Researcher: How can an antibody complement a surface where leucines and a tryptophan lie among both acidic and basic side chains? That is the problem at this site, formed mainly by helices and strands of a bacterial GIY-YIG nuclease family protein.

The target sequence is: MDSARKKELKNAYKSKPVTGGICCIRCSGNQRLLIKATEDIESLRNRFNFAMVTKTCPDPSMRDEWAKYGGESFSFEVLEEIRKGEDQTEKEFSDDINDLYTMWLEKCQQCDLR

The starting Fv is: VH: QVQLQESGPGLVAPSQSLSITCTVSGFSSSGDEMNWVRQPPGKGLEWLGMIRHRGRTVYNSALKSRLSISKDNSKSQVFLKMNSLHTDDTARYYCARSKLFVFHYWGQGTTLTVSS VL: DIVLTQSPASLSASVGETVTITCRASGNIDDWLAWYQQKQGKSPQLLVYSASNLADGVPSRFSGSGSGTQYSLKINSLQPEDFGSYYCQHDFNLPLTFGGGTKLEIK

In silico complex, binder last:
């Protein structure tokens, strides 16, 4: 691949930013936070919003909360954003997100142990 | 045992750049974050940003375009750089070490005055 | 961004009195709130984390409470060393933000 072609491909790639991160689904009825990692926050948000509009449980692990407290008790929140770097590989990006996920899980577990 | 000490230029003219160094002693863990926090005279605290053990940075969005945080592990130093200084950037600048985003250790702070 | 509103902005009290400082969050922060004390001319020091857990070495006359969007720091039987400024800080999400502070002065 020649230098001009490589530069052209790199410029096309730059026009498509991806923001991943750590999010949560909150149930206000029992104050549960379900921590979720994602490589695409907007995709995960759209799935949550669609679940709310269609009145379906946003995550199988929260079925009991859904049945008990109803959809009005559920919200989606972003805890931390991480943008994929220009030269970052998909694996490197996923690894960064997994590192953040582990930290956020530890933070939630520390609060539960109070 | 953890100690943090900031050093900086003291006085800088508007439109110029700031560079402050935080020298860290004591133990480091993979979960700890190094933060910069500023306090204008007689005012409250403002978080500027952090750098994690693995070098990833997060910045206060209001200042993101002017801030850069970096570190040199071999010298146990963390750096704050800020461009395009304004008189409103006059403040005491602290480095602080956090564990899971709670600030357990603070430096003494160093005062920056931005004035002609 | 989550905004923390502290009240009162300043407070005068005598040694031996009990005072309460409040911190209101613009959104639910799930008890992820810390309190710091800053004595005049000094760096902040952690008092409370996770809304109600006292940091090591903090006297038991300090206590934190609250949930959701409403939080308080209570100081029982004020001592001379308790005068200074107090700040709340949330750690629910990024960015981290502080309250505007409460200055506690001797009467």
């Amino acid at each position: 691949m020649d230098s001009a072609r490589k530069k052209e491909l790199k410029n096309a790639y730059k026009s498509k930013p991806v923001t991943g991160g750590i999010c949560c689904i909150r149930c206000s009825g029992n104050q549960r936070l379900l921590i979720k990692a994602t490589e695409d926050i907007e995709s995960l948000r759209n799935r949550f919003n669609f679940a709310m509009v269609t009145k379906t449980c946003p995550d199988p692990s929260m079925r009991d909360e859904w049945a008990k407290y109803g959809g009005e008790s559920f919200s989606f929140e972003v805890l931390e954003e991480i943008r994929k770097g220009e030269d970052q590989t998909e694996k490197e990006f996923s690894d960064d997100i997994n590192d953040l996920y582990t930290m956020w899980l530890e933070k939630c577990q520390q609060c539960d142990l109070r | 045992q953890v100690q943090l000490q900031e050093s900086g230029p003291g006085l800088v003219a508007p439109s110029q750049s700031l560079s402050i160094t935080c020298t860290v002693s004591g133990f480091s863990s993979s979960g700890d974050e190094m933060n910069w926090v500023r306090q204008p005279p007689g005012k409250g605290l403002e978080w500027l940003g952090m750098i994690r053990h693995r070098g990833r940075t997060v910045y206060n969005s209001a200042l993101k375009s002017r801030l850069s945080i970096s570190k040199d592990n071999s010298k146990s130093q963390v750096f704050l750089k800020m461009n395009s200084l304004h008189t409103d950037d006059t403040a005491r600048y602290y480095c602080a070490r956090s564990k899971l985003f709670v600030f357990h250790y603070w430096g003494q702070g160093t005062t920056l005055t931005v004035s002609s | 961004d989550i905004v923390l509103t502290q009240s009162p902005a300043s407070l005068s009290a005598s040694v031996g009195e009990t005072v309460t400082i409040t911190c209101r969050a613009s959104g639910n922060i799930d008890d992820w709130l810390a309190w710091y004390q800053q004595k005049q001319g000094k760096s902040p020091q952690l008092l409370v984390y996770s809304a109600s857990n006292l940091a090591d070495g903090v006297p038991s006359r300090f206590s934190g409470s609250g949930s959701g969007t409403q939080y308080s720091l209570k100081i029982n039987s004020l001592q001379p060393e308790d005068f200074g400024s107090y700040y709340c800080q949330h750690d629910f999400n990024l960015p981290l933000t502080f309250g505007g502070g409460t200055k506690l002065e001797i009467k």

Modeller: All structures and binding outcomes here are computational estimates, and none has been measured. Numbering is sequential along each chain, with no antibody scheme. Binder residues carry VH or VL, and the rest are the target's. Each design is built on and compared with the reference, the best design so far.

Researcher: VL Asn93 in CDR-L3 hydrogen-bonds to the Val78 backbone and rests against Leu79. What does N93Y do?

Modeller: It is far inferior by the score. Tyrosine keeps the Leu79 contact but loses the hydrogen bond, and its ring may be too bulky beside this strand.

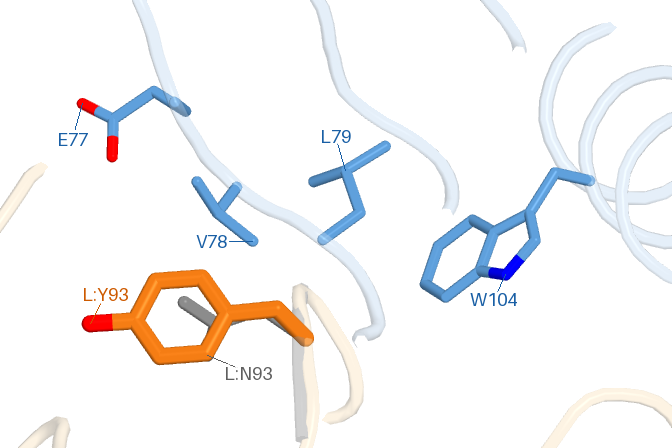
VL N93Y near Val78, Leu79 and Trp104, with the old side chain gray, the new one orange and target residues blue. Here and below, any dashes link polar atoms that lie close in one sampled model; the description keeps to bonds found in a majority of the models.

Researcher: In the same loop, VL Asp91 makes a salt bridge and a backbone hydrogen bond to Lys107. And D91I?

Modeller: By the score, that design is inferior. Isoleucine touches Lys107 and keeps the backbone bond, but cannot pair with the charge, which is the likely cost. VL Asn28 gains a bond to Gln31, while VH Leu100 loses its backbone bond to Lys107.

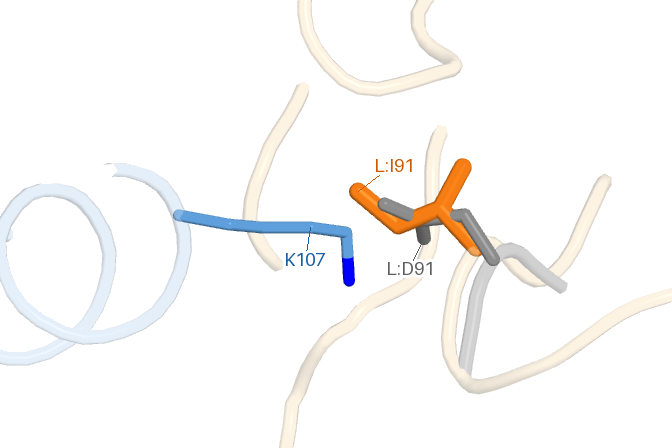
VL D91I beside target Lys107.

Researcher: Its neighbour VL Phe92 lies against Arg26, Glu77 and Leu79. How does F92V fare?

Modeller: It is far inferior. The prediction gives no reliable placement, so I cannot describe new contacts. Valine may be too small to replace the ring.

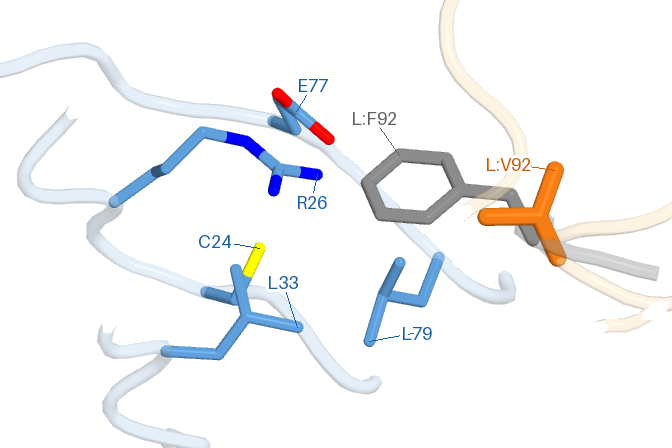
VL F92V among target Arg26, Leu33, Glu77 and Leu79.

Researcher: VH Arg52 in CDR-H2 forms a salt bridge with Glu80 and touches target Leu100. What about R52W?

Modeller: The score puts it far below the reference. Tryptophan meets target Leu100 and Met103 but gives up Glu80, and the VH Leu100 bond to Lys107 disappears. Added packing, including some from VL, apparently cannot offset the lost polar contacts or the ring's bulk.

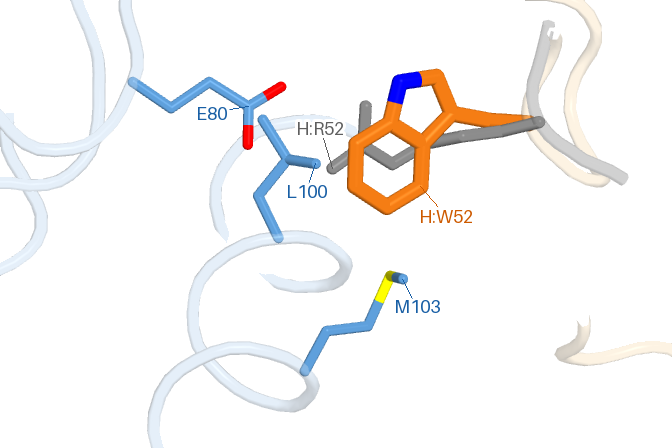
VH R52W with target Glu80, Leu100 and Met103.

Researcher: VH Gly31 in CDR-H1 has no consistent contact with the target. What happens with G31N?

Modeller: This design is superior by the score and becomes the reference. Asparagine has no consistent target contact either, so the contacts do not explain the gain.

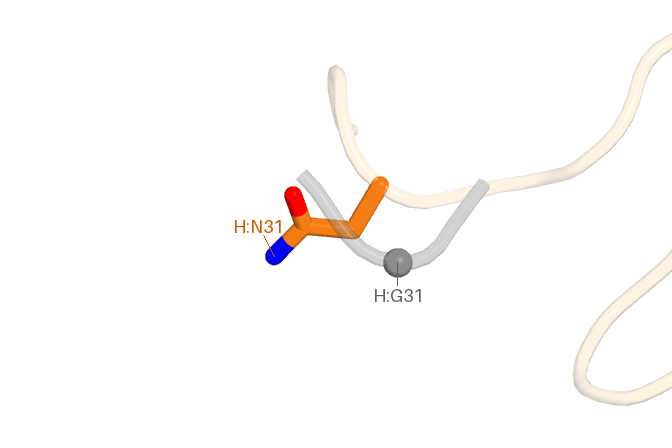
VH G31N, with no target residue near enough to draw.

Researcher: VL Leu94 in CDR-L3 hydrogen-bonds to Leu79, backbone to backbone, and leans on Glu80. How does L94H compare?

Modeller: It comes out far inferior. Histidine still touches Glu80, but the Leu79 bond goes, along with bonds from VL Asn28 to Arg26 and VH Leu100 to Lys107. Although VL Asp31 gains a salt bridge to Arg114, the mutation seems to disturb how the loop sits.

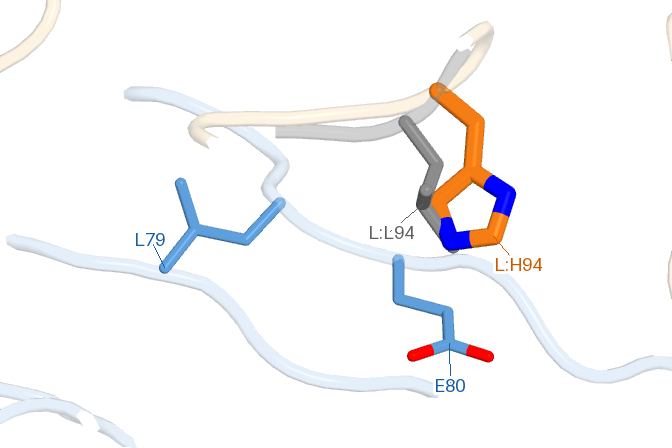
VL L94H beside target Leu79 and Glu80.

Researcher: And L94F, replacing that same leucine with a nonpolar ring?

Modeller: That is inferior by the score. The Glu80 contact stays, but the Leu79 bond again vanishes, as do those from VL Asn93 to Val78 and VH Leu100 to Lys107. Both rings probably displace the backbone, so side-chain shape can matter even for a main-chain bond.

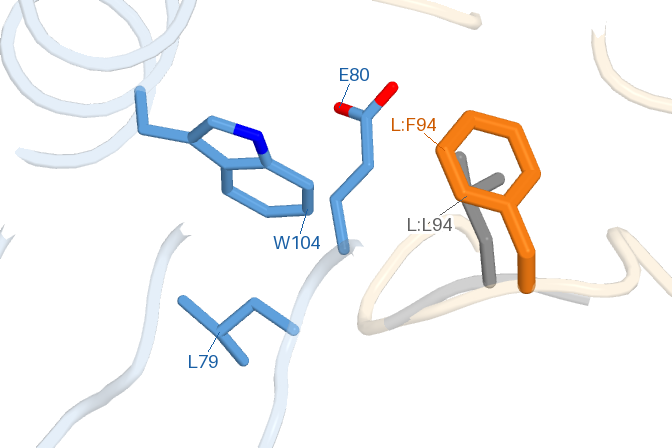
VL L94F near target Leu79, Glu80 and Trp104.

Researcher: F92Y adds a hydroxyl to VL Phe92, the ring against Arg26, Glu77 and Leu79. What follows?

Modeller: A far inferior design. Tyrosine hydrogen-bonds to Arg26 and Glu77 and still touches Leu79, and some contacts appear elsewhere. However, VL Asn28 loses its bonds to Arg26, and VH Leu100 its bond to Lys107. Accommodating the hydroxyl may cost more than its bonds return.

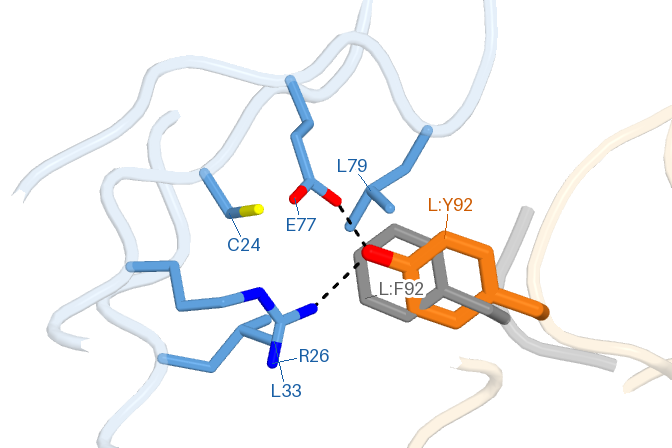
VL F92Y with target Arg26, Glu77 and Leu79.

Researcher: VL Asp30 in CDR-L1 pairs with the charge of Arg26 and touches Leu33. What does D30L give?

Modeller: The result is inferior by the score. Leucine lies against Gln31 and Leu33, but Arg26 loses the salt bridge and a hydrogen bond from VL Asn28. That arginine probably prefers a polar partner here.

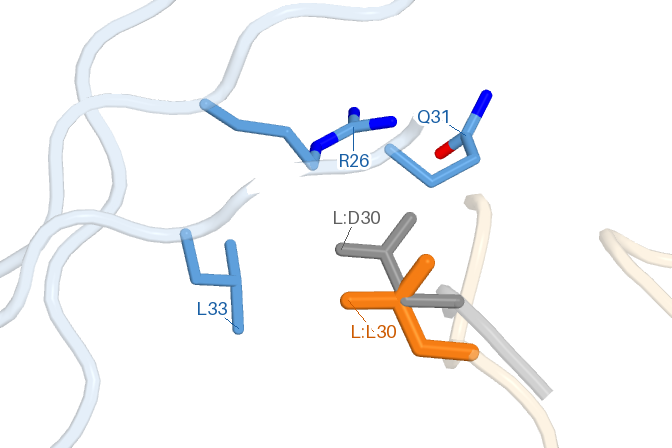
VL D30L near target Arg26, Gln31 and Leu33.

Researcher: Also in CDR-L1, VL Trp32 contacts Leu33, Trp104, Lys107, Cys108 and Cys111. How about W32F?

Modeller: By the score it is superior, so the reference now carries VL W32F with VH G31N. Phenylalanine retains only the Lys107 contact in this model. The contacts alone do not explain the improvement, though a smaller ring may fit more easily against the helix.

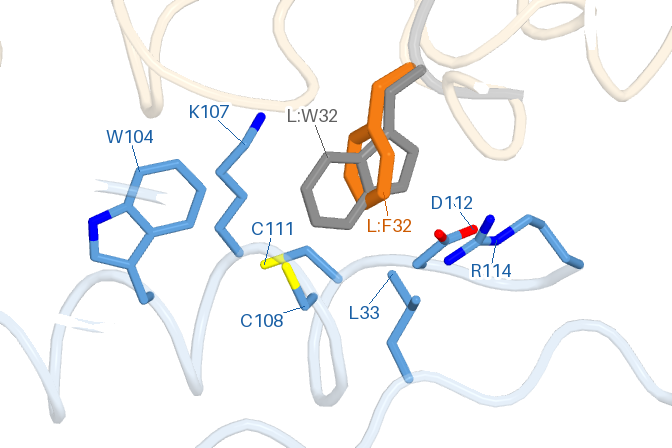
VL W32F among target Leu33, Trp104, Lys107, Cys108 and Cys111.

Researcher: In this reference, VL Asn93 just touches Leu79. What does N93S change?

Modeller: The score is about level, so asparagine stays. Serine keeps the Leu79 contact, and VH Arg56 gains one with target Leu100. Another small polar residue seems acceptable here.

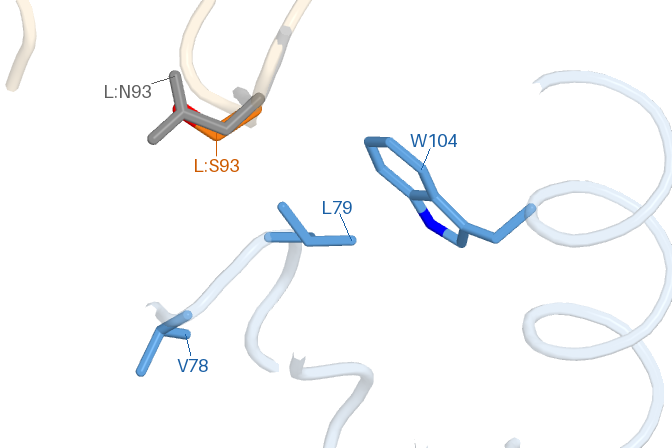
VL N93S beside target Val78, Leu79 and Trp104.

Researcher: VH Arg54 in CDR-H2 lies against Asp99 and forms a salt bridge with it. And R54K?

Modeller: The two are comparable by the score, and the reference stands. Lysine preserves the salt bridge, so the particular shape of arginine appears unnecessary.

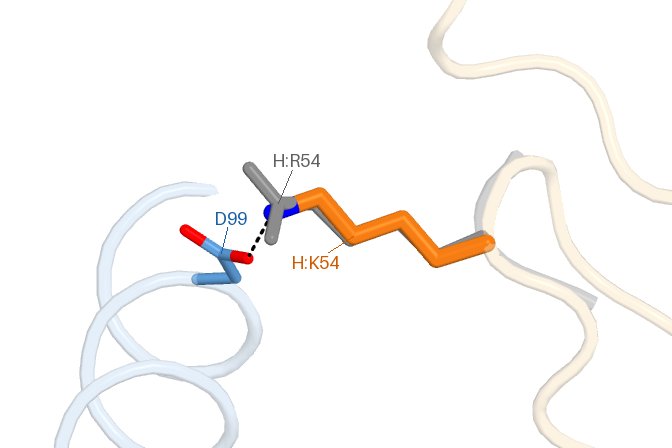
VH R54K beside target Asp99.

Researcher: VL Phe92 now sits against Leu33, Glu77 and Leu79. Where does F92L land?

Modeller: Far below the reference. Leucine only grazes Leu79, Trp104 and Lys107. CDR-H2 gains contacts, but VL Asn28 loses packing and a backbone bond with Arg26, and VH Phe101 leaves Lys107. Hydrophobicity without the flat ring seems insufficient.

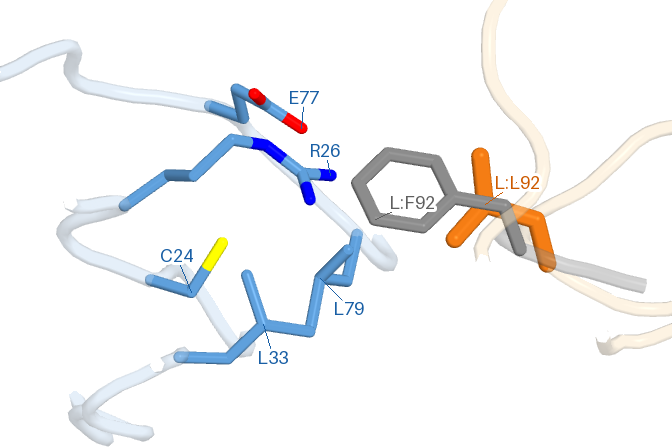
VL F92L among target Arg26, Leu33, Glu77 and Leu79.

Researcher: Back at VL Asn93, against Leu79, what about N93V?

Modeller: That mutation is far inferior by the score. Valine still touches Leu79, but VL Phe92 loses Leu33. Taken with serine and tyrosine, this suggests a need for a small polar residue, with valine's branching perhaps unsettling the neighbouring ring.

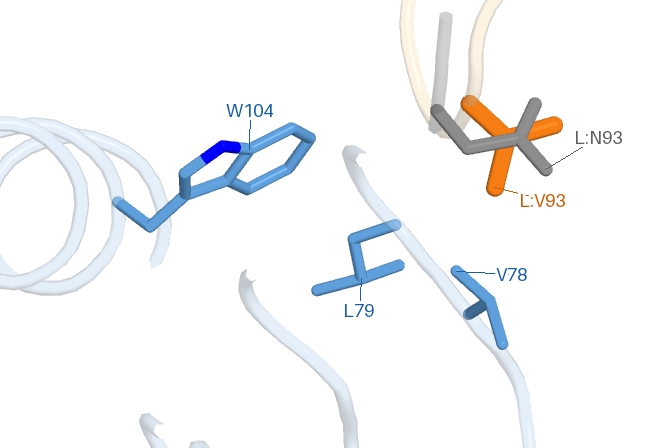
VL N93V near target Val78, Leu79 and Trp104.

Researcher: F92G removes the VL Phe92 side chain from Leu33, Glu77 and Leu79. What is predicted?

Modeller: The design is far inferior. Glycine makes only faint contact with Trp104 and Lys107, and the antibody shifts, with VH His53 reaching Asp99 and VH Phe101 leaving Trp104 and Lys107. The missing ring probably helps set the whole orientation.

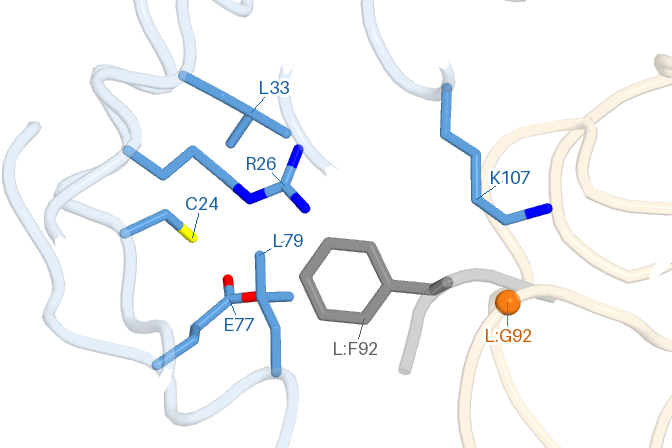
VL F92G with target Leu33, Glu77, Leu79 and Lys107.

Researcher: What about VH R54N and L100N together? VH Arg54 pairs with Asp99, while VH Leu100 in CDR-H3 touches Glu106 and Lys107, with a backbone bond to the latter.

Modeller: The score is essentially unchanged, and neither is kept. VH Asn54 rests on Met103, while VH Asn100 touches Lys107 and hydrogen-bonds to Gln110. VH His53 also meets Met103, and VL Leu94 meets Trp104. New contacts may balance the lost ones, but the two effects cannot be separated.

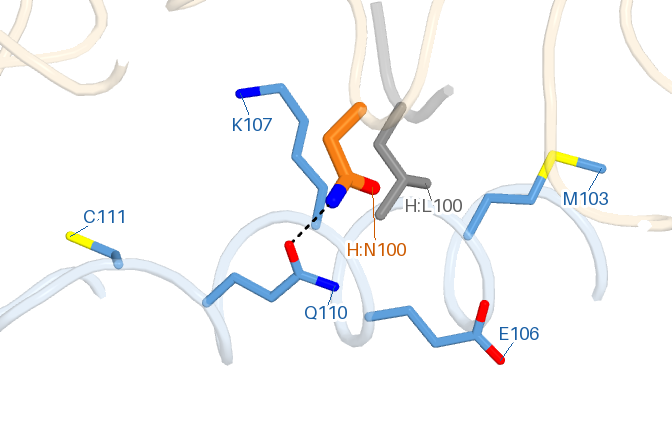
VH L100N near target Glu106, Lys107 and Gln110.

Researcher: And VH R52Y with VL D30S? Here VH Arg52 pairs with Glu80 and touches Met103. VL Asp30 pairs with Arg26, touches Leu33 and makes a backbone bond to Arg114.

Modeller: Together they are superior by the score, and both enter the reference. VH Tyr52 hydrogen-bonds to Glu80 and lies against it and target Leu100, while VL Ser30 hydrogen-bonds to Arg26. VH Arg56 moves its salt bridge from Asp96 to Glu80. Both Glu80 and Arg26 thus keep polar partners, which may explain the contrast with VH R52W and VL D30L. Neither mutation can be credited alone.

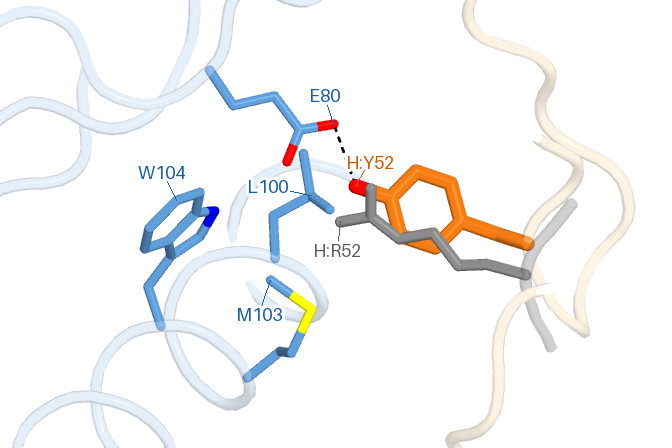
VH R52Y with target Glu80, Leu100, Met103 and Trp104.

Researcher: Which design is best overall?

Modeller: The one carrying VH G31N and R52Y with VL D30S and W32F. It is far superior to the start by the score, and its interface is predicted with confidence.

Its sequence is: VH: QVQLQESGPGLVAPSQSLSITCTVSGFSSSNDEMNWVRQPPGKGLEWLGMIYHRGRTVYNSALKSRLSISKDNSKSQVFLKMNSLHTDDTARYYCARSKLFVFHYWGQGTTLTVSS VL: DIVLTQSPASLSASVGETVTITCRASGNISDFLAWYQQKQGKSPQLLVYSASNLADGVPSRFSGSGSGTQYSLKINSLQPEDFGSYYCQHDFNLPLTFGGGTKLEIK

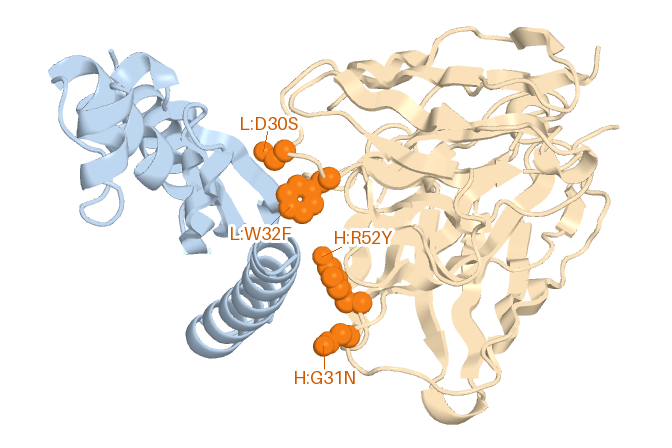
The final complex, with the target pale blue, the binder pale orange and the mutated side chains as orange spheres.

Researcher: What does this target want from a binder?

Modeller: The predictions favor a closely fitted CDR-L3: an acidic VL Asp91 for Lys107, VL Phe92 against Arg26, Leu33, Glu77 and Leu79, a small polar residue at VL 93, and VL Leu94 with its backbone bonded to Leu79. In CDR-L1, they favor a polar partner for Arg26 at VL 30, and phenylalanine over tryptophan at VL 32, which meets Lys107, Cys108 and Cys111 in the final model.

In VH, they favor Tyr52 bonded to target Glu80, at least alongside VL Ser30, and VH Asn31 for reasons the contacts leave open. VH Leu100 and VH Phe101 cover the helix around Met103, while VH 54 accepts either arginine or lysine.

The changes to avoid, by these predictions, are shrinking or hydroxylating VL Phe92, bulky or beta-branched residues at VL 93, rings at VL 94, tryptophan at VH 52, and nonpolar side chains at VL 30 or VL 91, where they face target charges.